# Substitutions in a nanobody against an Ignavibacterium thioredoxin-like protein

The starting design was a nanobody modelled with its CDR3 along an exposed strand of the target, a thioredoxin-like fold domain-containing protein from Ignavibacterium.

Target sequence: MDLTLIVKDNCDACLRVEKALIKLADKRKEIILTVVNIKDLPQPKTQICPALFVNQELYSYGDFNEDKLIAYLQKQYDNGACKNAVYKSN

Starting nanobody: QVQLVESGGGLVQAGDSLRLACAASGITVSTYTMGWFRQAPGKEREYIARIFRRFDVTYYADSVKGRYTISRDNAKNTAYLQMNSLKPEDTANYYCAASRIVITRPPDLRPDYWGQGTQVTVSS

Predicted structure:
């Protein structure tokens, strides 16, 4: 799962979301997380921060609901596994 | 099993160039942030370069900026470190690293996986 968080300086919501996503990624090794400061992007897709992208598609702005995100990520992972025809795998 | 295998080290003269490779298995170089560290004898490990997975944004330590170039070849699942204008102070064991979590500011790399290292020795 490919998560990208775009943040800016002096942004309390950015700090909260970054901290929560790092904690989530530490618990879930299938998560790949990049926290990018908007200053490092030459042509940012958005000026609203924090912006969370899942698999390169915008998921949310601002704070997020962790349980909803986890469920969304699980659905994305299961869809990928189903393409490989994996049923009742031990 | 994740494995990072460095190669391309050796003994060279000051002013020479050398290209290190880091062949990855068990992970995909295009989805991880790849980085290079080095450790000279009697010194702490130094973070010297990284390339982000999707943005092709790079970071270089001041000690190597302008002389080193990090790159990757996704088809070969390999990261590279091109080292030019080598100096005796570049003598070190060079380590490839891969990380799932990367923050661009402050520059930080939290490696999940390390290679065993490849020795680079630069004689004057």

Residues are numbered sequentially along each chain, not by an antibody scheme. All structures were computed, and every statement about binding rests on a predicted score rather than a measurement.

The nanobody's Arg100, Val102 and Thr104 paired through their backbones with target Leu33 and Val35, while Arg105 and Arg110 formed salt bridges with target Asp40 and Asp26. In CDR2, Arg53 and Arg54 met target Asp2, and Phe55 lay against Thr4 and Leu41. Each trial altered the baseline, the best design up to that point.

## Trial 1: Arg54His + Thr104Ser

Predicted binding improved, and this variant became the baseline. In CDR2, His54 replaced the salt bridge to target Asp2 with a hydrogen bond and lost Thr4 and Gln56. In CDR3, Ser104 kept threonine's hydrogen bonds to target Val35, Asn37 and Asp40. The nanobody's Phe52 gained packing on Thr34 and Val36, but neither substitution could be credited alone.

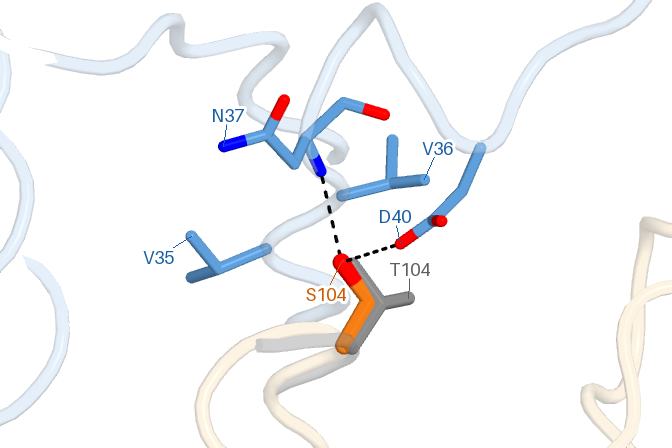
Thr104Ser beside target Val35, Val36, Asn37 and Asp40, with the old side chain gray, the new one orange and target residues blue. The close-ups each come from a single predicted structure, whose polar contacts are dashed; the text counts only contacts that most of the models share.

## Trial 2: Arg53Pro + Ser104Thr

Predicted binding was essentially unchanged, so the baseline stayed. Pro53 gave up arginine's links to target Asp2 and Ile32 and only grazed Thr34, while Thr104 reproduced serine's contacts. The salt bridge from position 53 seemed dispensable, although opposing effects could have cancelled.

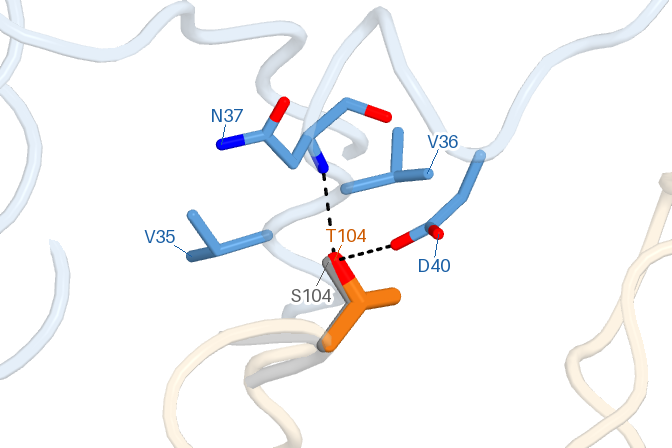
Ser104Thr with target Val35, Val36, Asn37 and Asp40.

## Trial 3: Ile103Phe + Ser104Tyr

This pair ranked far lower and was discarded. Ile103 had packed against target Ile22 and Val35, next to the hydrogen bonds of Ser104. The variant could not be placed reliably, perhaps because aromatic rings crowded the paired strands.

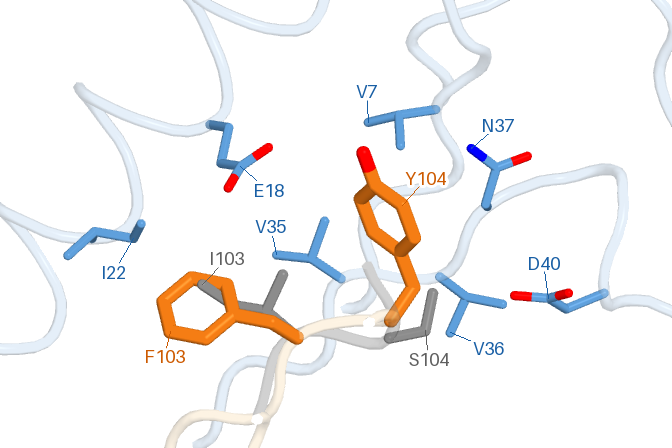
Ile103Phe and Ser104Tyr near target Glu18, Ile22, Val35 and Asp40.

## Trial 4: Tyr32Ala + Phe55Asp

The variant was much less likely to bind, by the model, and was dropped. Tyr32 in CDR1 had only brushed target Ile32, whereas Phe55 had covered Thr4, Val36 and Leu41. No dependable pose emerged; a carboxylate plausibly suited that largely nonpolar patch poorly, though its effect was not isolated.

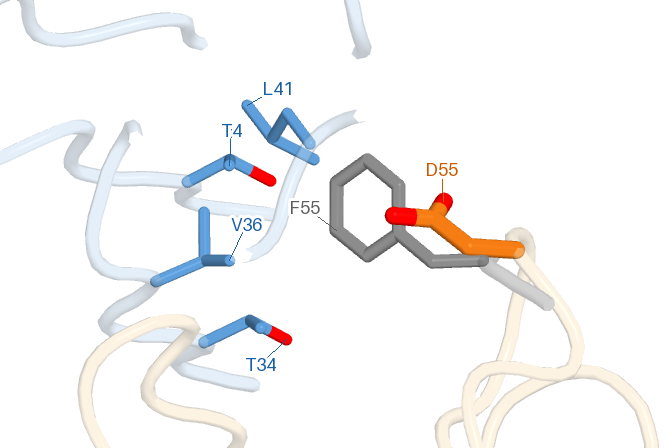
Phe55Asp, laid onto the earlier design's pose, with target Thr4, Thr34, Val36 and Leu41.

## Trial 5: Arg53Pro + His54Arg

This combination was superior by the score and became the baseline. Pro53 again barely reached target Thr34, while Arg54 recovered its salt bridge with Asp2, hydrogen bond to Thr4 and packing on Gln56. One well-placed arginine apparently sufficed for Asp2, and the histidine of trial 1 had not been essential.

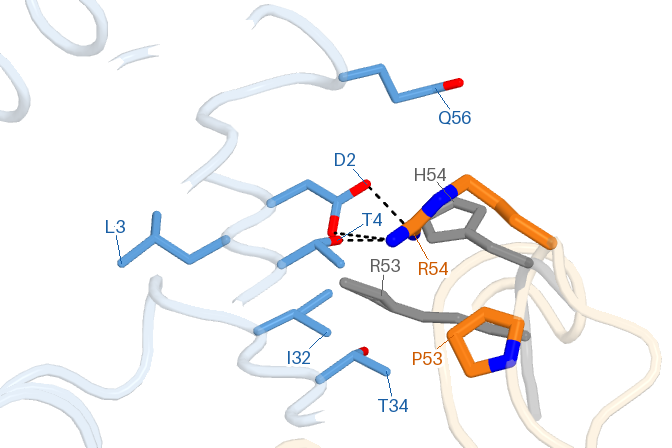
Arg53Pro and His54Arg near target Asp2, Thr4, Thr34 and Gln56.

## Trial 6: Ser104Val

Predicted binding fell sharply, and serine was retained. Ser104 had hydrogen-bonded to target Val35, Asn37 and Asp40, but valine gave no trustworthy pose. Because the similarly shaped threonine had been accommodated, the missing hydroxyl was the likely cause.

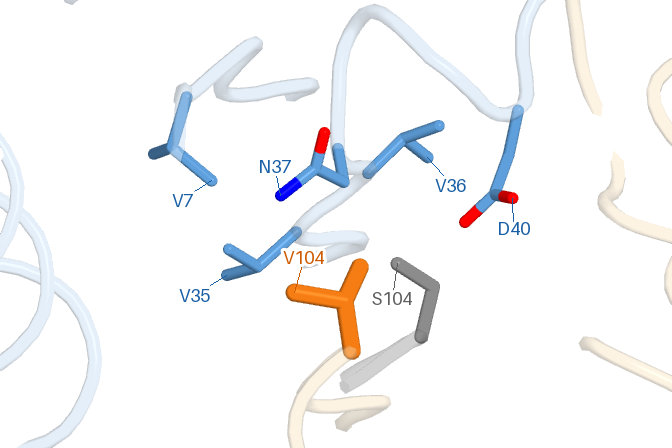
Ser104Val with target Val35, Val36, Asn37 and Asp40.

## Trial 7: Arg110Ser

This substitution was expected to reduce affinity greatly and was rejected. Arg110, late in CDR3, had formed a salt bridge with Asp26 on the target's helix; serine, short and neutral, made no lasting contact. Hydrogen bonds from Arg54 to target Thr4 and from Ser104 to Asp40 also disappeared, suggesting that the arginine steadied the wider pose.

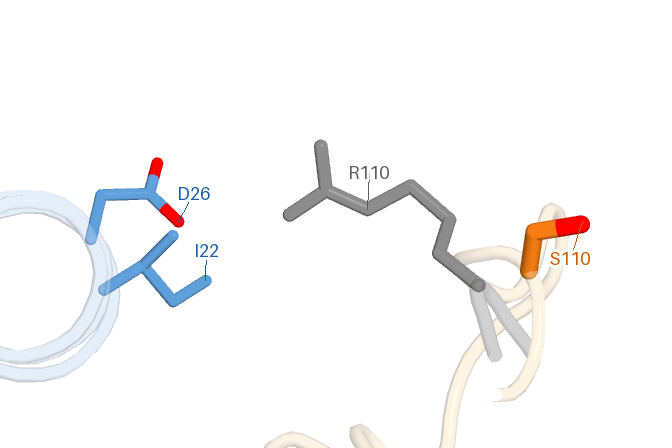
Arg110Ser with target Ile22 and Asp26.

## Trial 8: Pro106Tyr

The variant ranked higher and was carried forward as the baseline. Pro106 in CDR3 had made no steady contact, and tyrosine only skimmed target Glu18. However, the nanobody's Ile103 and Arg105 now packed on Glu18, and Arg105 left the like-charged target Lys39. Ser104 exchanged its hydrogen bond to Asp40 for another to the Val35 backbone. The benefit was probably indirect, with the loop settling against the helix.

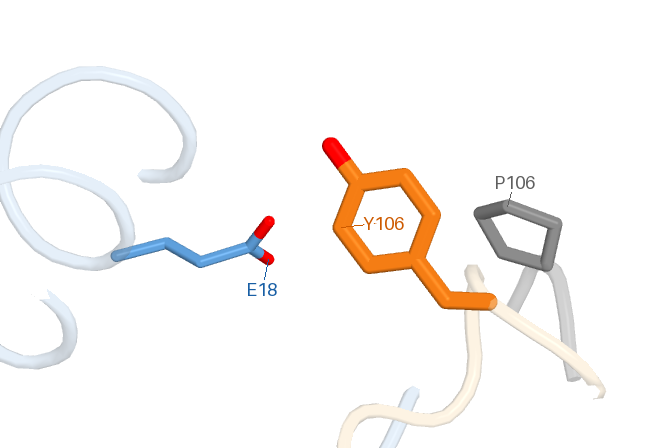
Pro106Tyr beside target Glu18.

## Trial 9: Tyr32Met + Arg54Ser

The pair was far inferior by the score and was set aside. Met32 still packed on target Ile32, but Ser54 offered Asp2 only a hydrogen bond and lost Thr4. The neighbouring Phe55 slipped off target Thr34 and Val36, so a displaced CDR2 may have contributed.

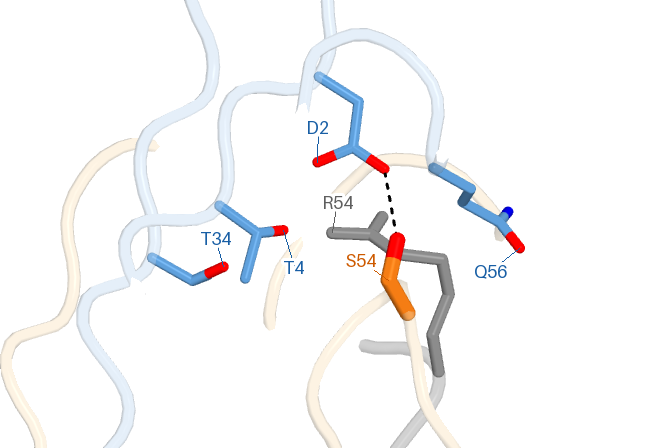
Arg54Ser with target Asp2, Thr4, Thr34 and Gln56.

## Trial 10: Ser104Met

A large drop in predicted binding left serine in place. Methionine preserved the backbone pairing with target Val35 and packed on Val36 and Asp40, but lost the other hydrogen bonds to the Val35 and Asn37 backbones. Added packing apparently could not replace a small hydroxyl side chain.

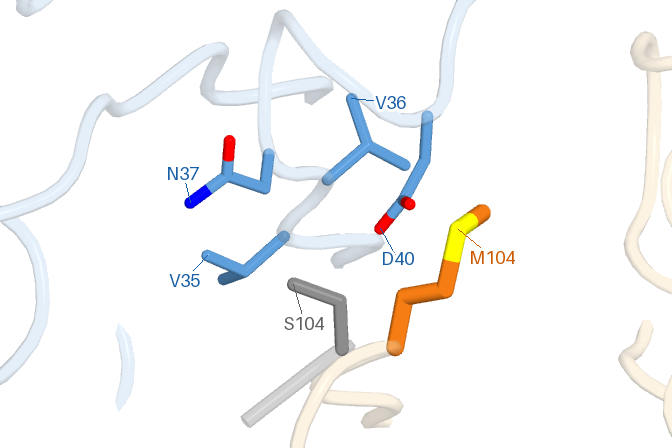
Ser104Met with target Val35, Val36, Asn37 and Asp40.

## Trial 11: Tyr32Val + Val57Arg

These substitutions ranked much lower and were not kept. Val32 scarcely reached target Ile32. In CDR2, Arg57 formed no salt bridge with target Asp40 and touched it less than valine had, while Phe52 lost Thr34 and Val36. A nearby opposite charge thus did not ensure an ion pair.

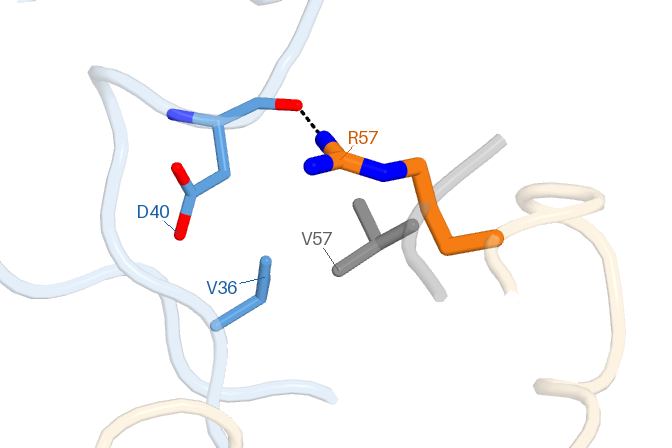
Val57Arg with target Val36 and Asp40.

## Trial 12: Ile101Leu + Tyr106Lys

The model judged this variant far less likely to bind, and the baseline stood. In CDR3, Leu101 kept target Leu33 but traded Ala25 for Ile22, and Lys106 gained a salt bridge with Glu18. That bridge may not have offset losses in CDR2, where Phe55 left target Thr34 and Val36 and Arg54 left Thr4.

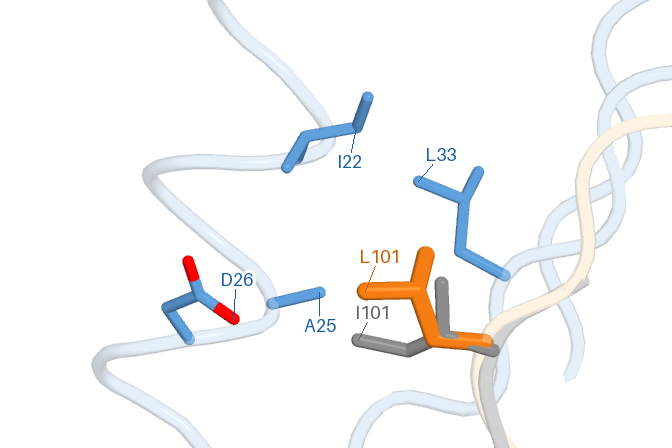
Ile101Leu among target Ile22, Ala25, Asp26 and Leu33.

## Trial 13: Arg100Asn + Ile103Met

Predicted binding was greatly reduced, so neither was adopted. Asn100 kept the hydrogen bonds to the backbones of target Ala25, Ile31 and Leu33 and removed a like-charge approach to Lys29, but lost packing on Ile32. Met103 lost target Glu18, and Phe55 lost Val36 and Leu41. Poorer packing may have outweighed the electrostatic relief.

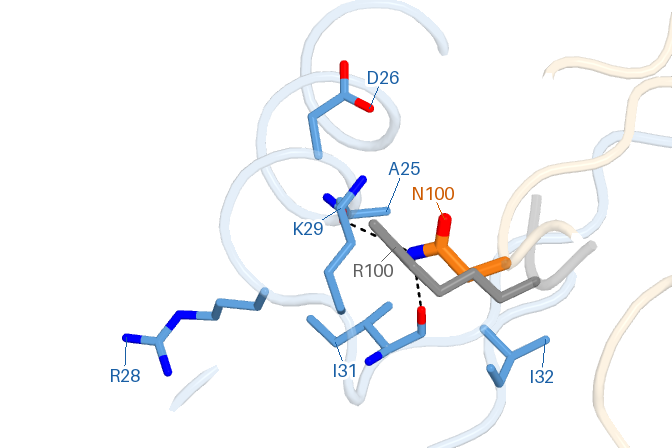
Arg100Asn with target Ala25, Lys29, Ile31 and Ile32.

## Trial 14: Arg54Ser + Ile101Trp

This variant scored far below the baseline and was discarded. Arg54 had engaged target Asp2, Thr4 and Gln56, and Ile101 had fitted between Ala25 and Leu33. With no reliable pose, lost charge and excess bulk both remained possible explanations.

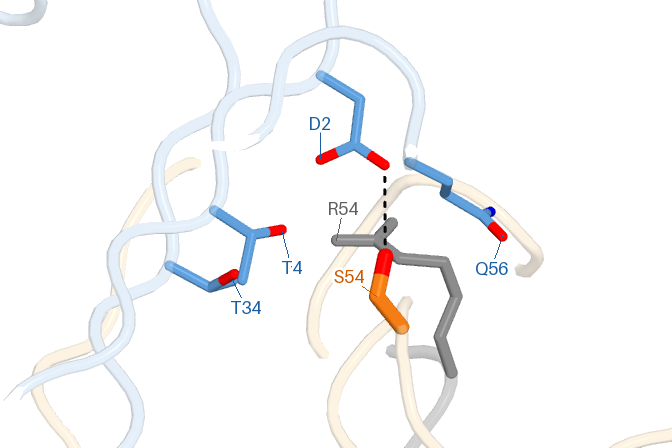
Arg54Ser near target Asp2, Thr4, Thr34 and Gln56.

## Trial 15: Phe52Leu

Leucine was expected to reduce affinity and was not retained. Phe52 in CDR2 had spanned target Thr34 and Val36, whereas leucine reached only Val36, and Phe55 also lost Thr34. The broad ring probably covered the strand better, despite a new hydrogen bond from the nanobody's Tyr59 to target Asp40.

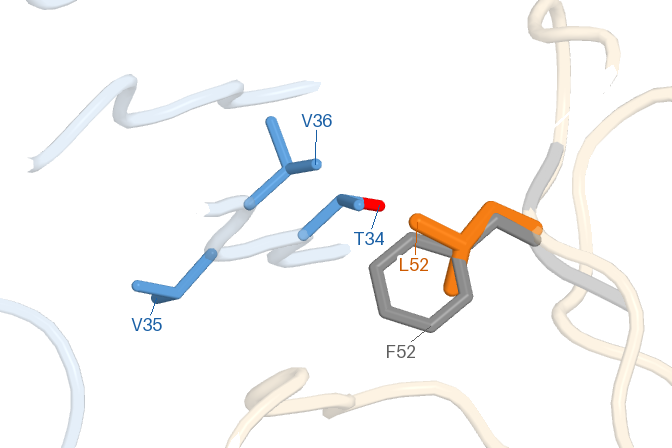
Phe52Leu over target Thr34, Val35 and Val36.

## Trial 16: Ile103Leu + Ser104Thr

Though conservative, the pair ranked far lower and was rejected. Leu103 kept target Glu18, Ile22 and Val35, while Thr104 exchanged a hydrogen bond to Val35 for one to Asp40. Arg105 lost target Glu18 and Phe55 lost Thr34, but these modest shifts did not clearly explain so large a drop.

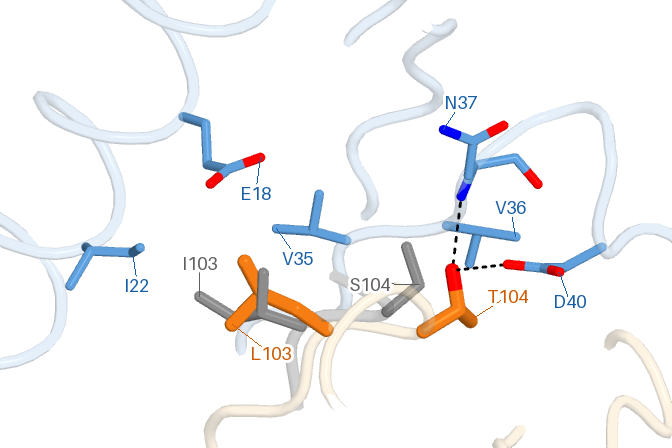
Ile103Leu and Ser104Thr near target Glu18, Ile22, Val35 and Asp40.

## Trial 17: Val57Ile

The score hardly moved, and valine stayed. Isoleucine packed on target Asp40 just as valine had, suggesting that its extra carbon was tolerated but added little.

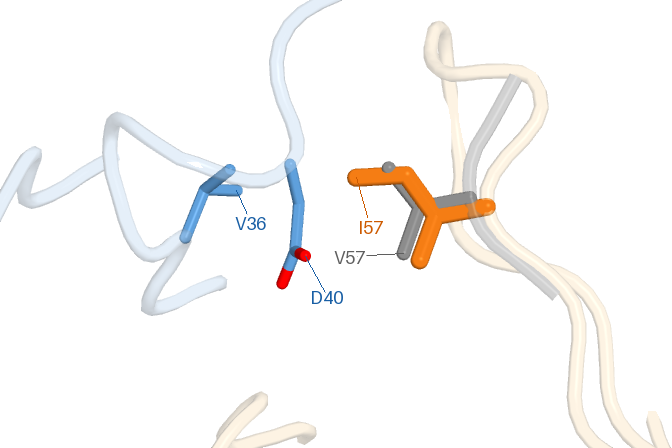
Val57Ile with target Val36 and Asp40.

## Trial 18: Phe55Lys

Lysine made binding much less likely in the model and was dropped. Phenylalanine had covered target Thr4, Thr34, Val36 and Leu41; lysine kept only Leu41, and Arg54 lost its hydrogen bond to Thr4. As with aspartate, a charged side chain seemed a poor replacement for the ring.

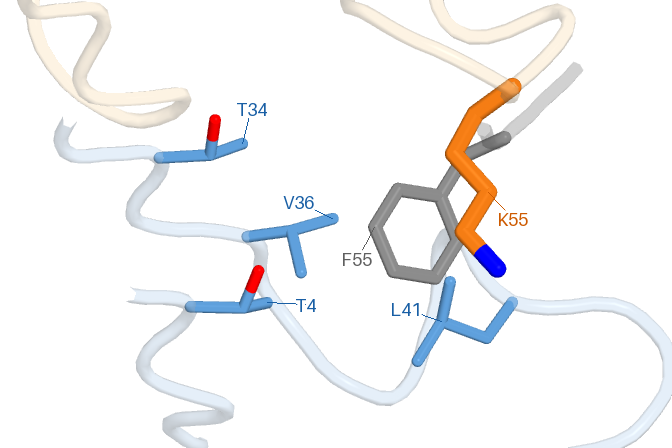
Phe55Lys with target Thr4, Thr34, Val36 and Leu41.

## The resulting design

The best design came from trial 8 and carried Arg53Pro + Thr104Ser + Pro106Tyr. It ranked far above the start, with a confidently predicted interface in which Arg105 packed on target Leu15 and formed a salt bridge with Glu18.

Final nanobody: QVQLVESGGGLVQAGDSLRLACAASGITVSTYTMGWFRQAPGKEREYIARIFPRFDVTYYADSVKGRYTISRDNAKNTAYLQMNSLKPEDTANYYCAASRIVISRYPDLRPDYWGQGTQVTVSS

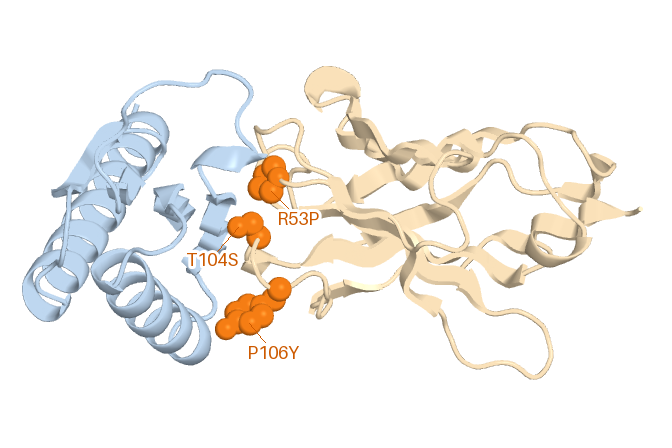
The whole final complex, with the target pale blue, the binder pale orange and side chains that differ from the start as orange spheres.

## What the target asks of a binder

The predictions favored a CDR3 paired with target Leu33 and Val35, with nanobody Arg100 capping backbone groups at Ala25 and Ile31, and isoleucines at 101 and 103 packed between strand and helix. Position 104 suited a small hydroxyl side chain, preferably serine, rather than valine or methionine. Tyrosine was preferred to proline at 106, with Arg105 facing target Glu18. Arginine was favored over serine at 110, although its bridge to target Asp26 was not among the final model's contacts.

In CDR2, the predictions favored phenylalanines at 52 and 55 over target Thr34 and Val36, Pro53 together with an Arg54 reaching target Asp2, and valine or isoleucine at 57. They argued against charge at 55 and, from paired substitutions only, against replacing Tyr32, Ile101 or Ile103, or adding a salt bridge at the expense of existing packing.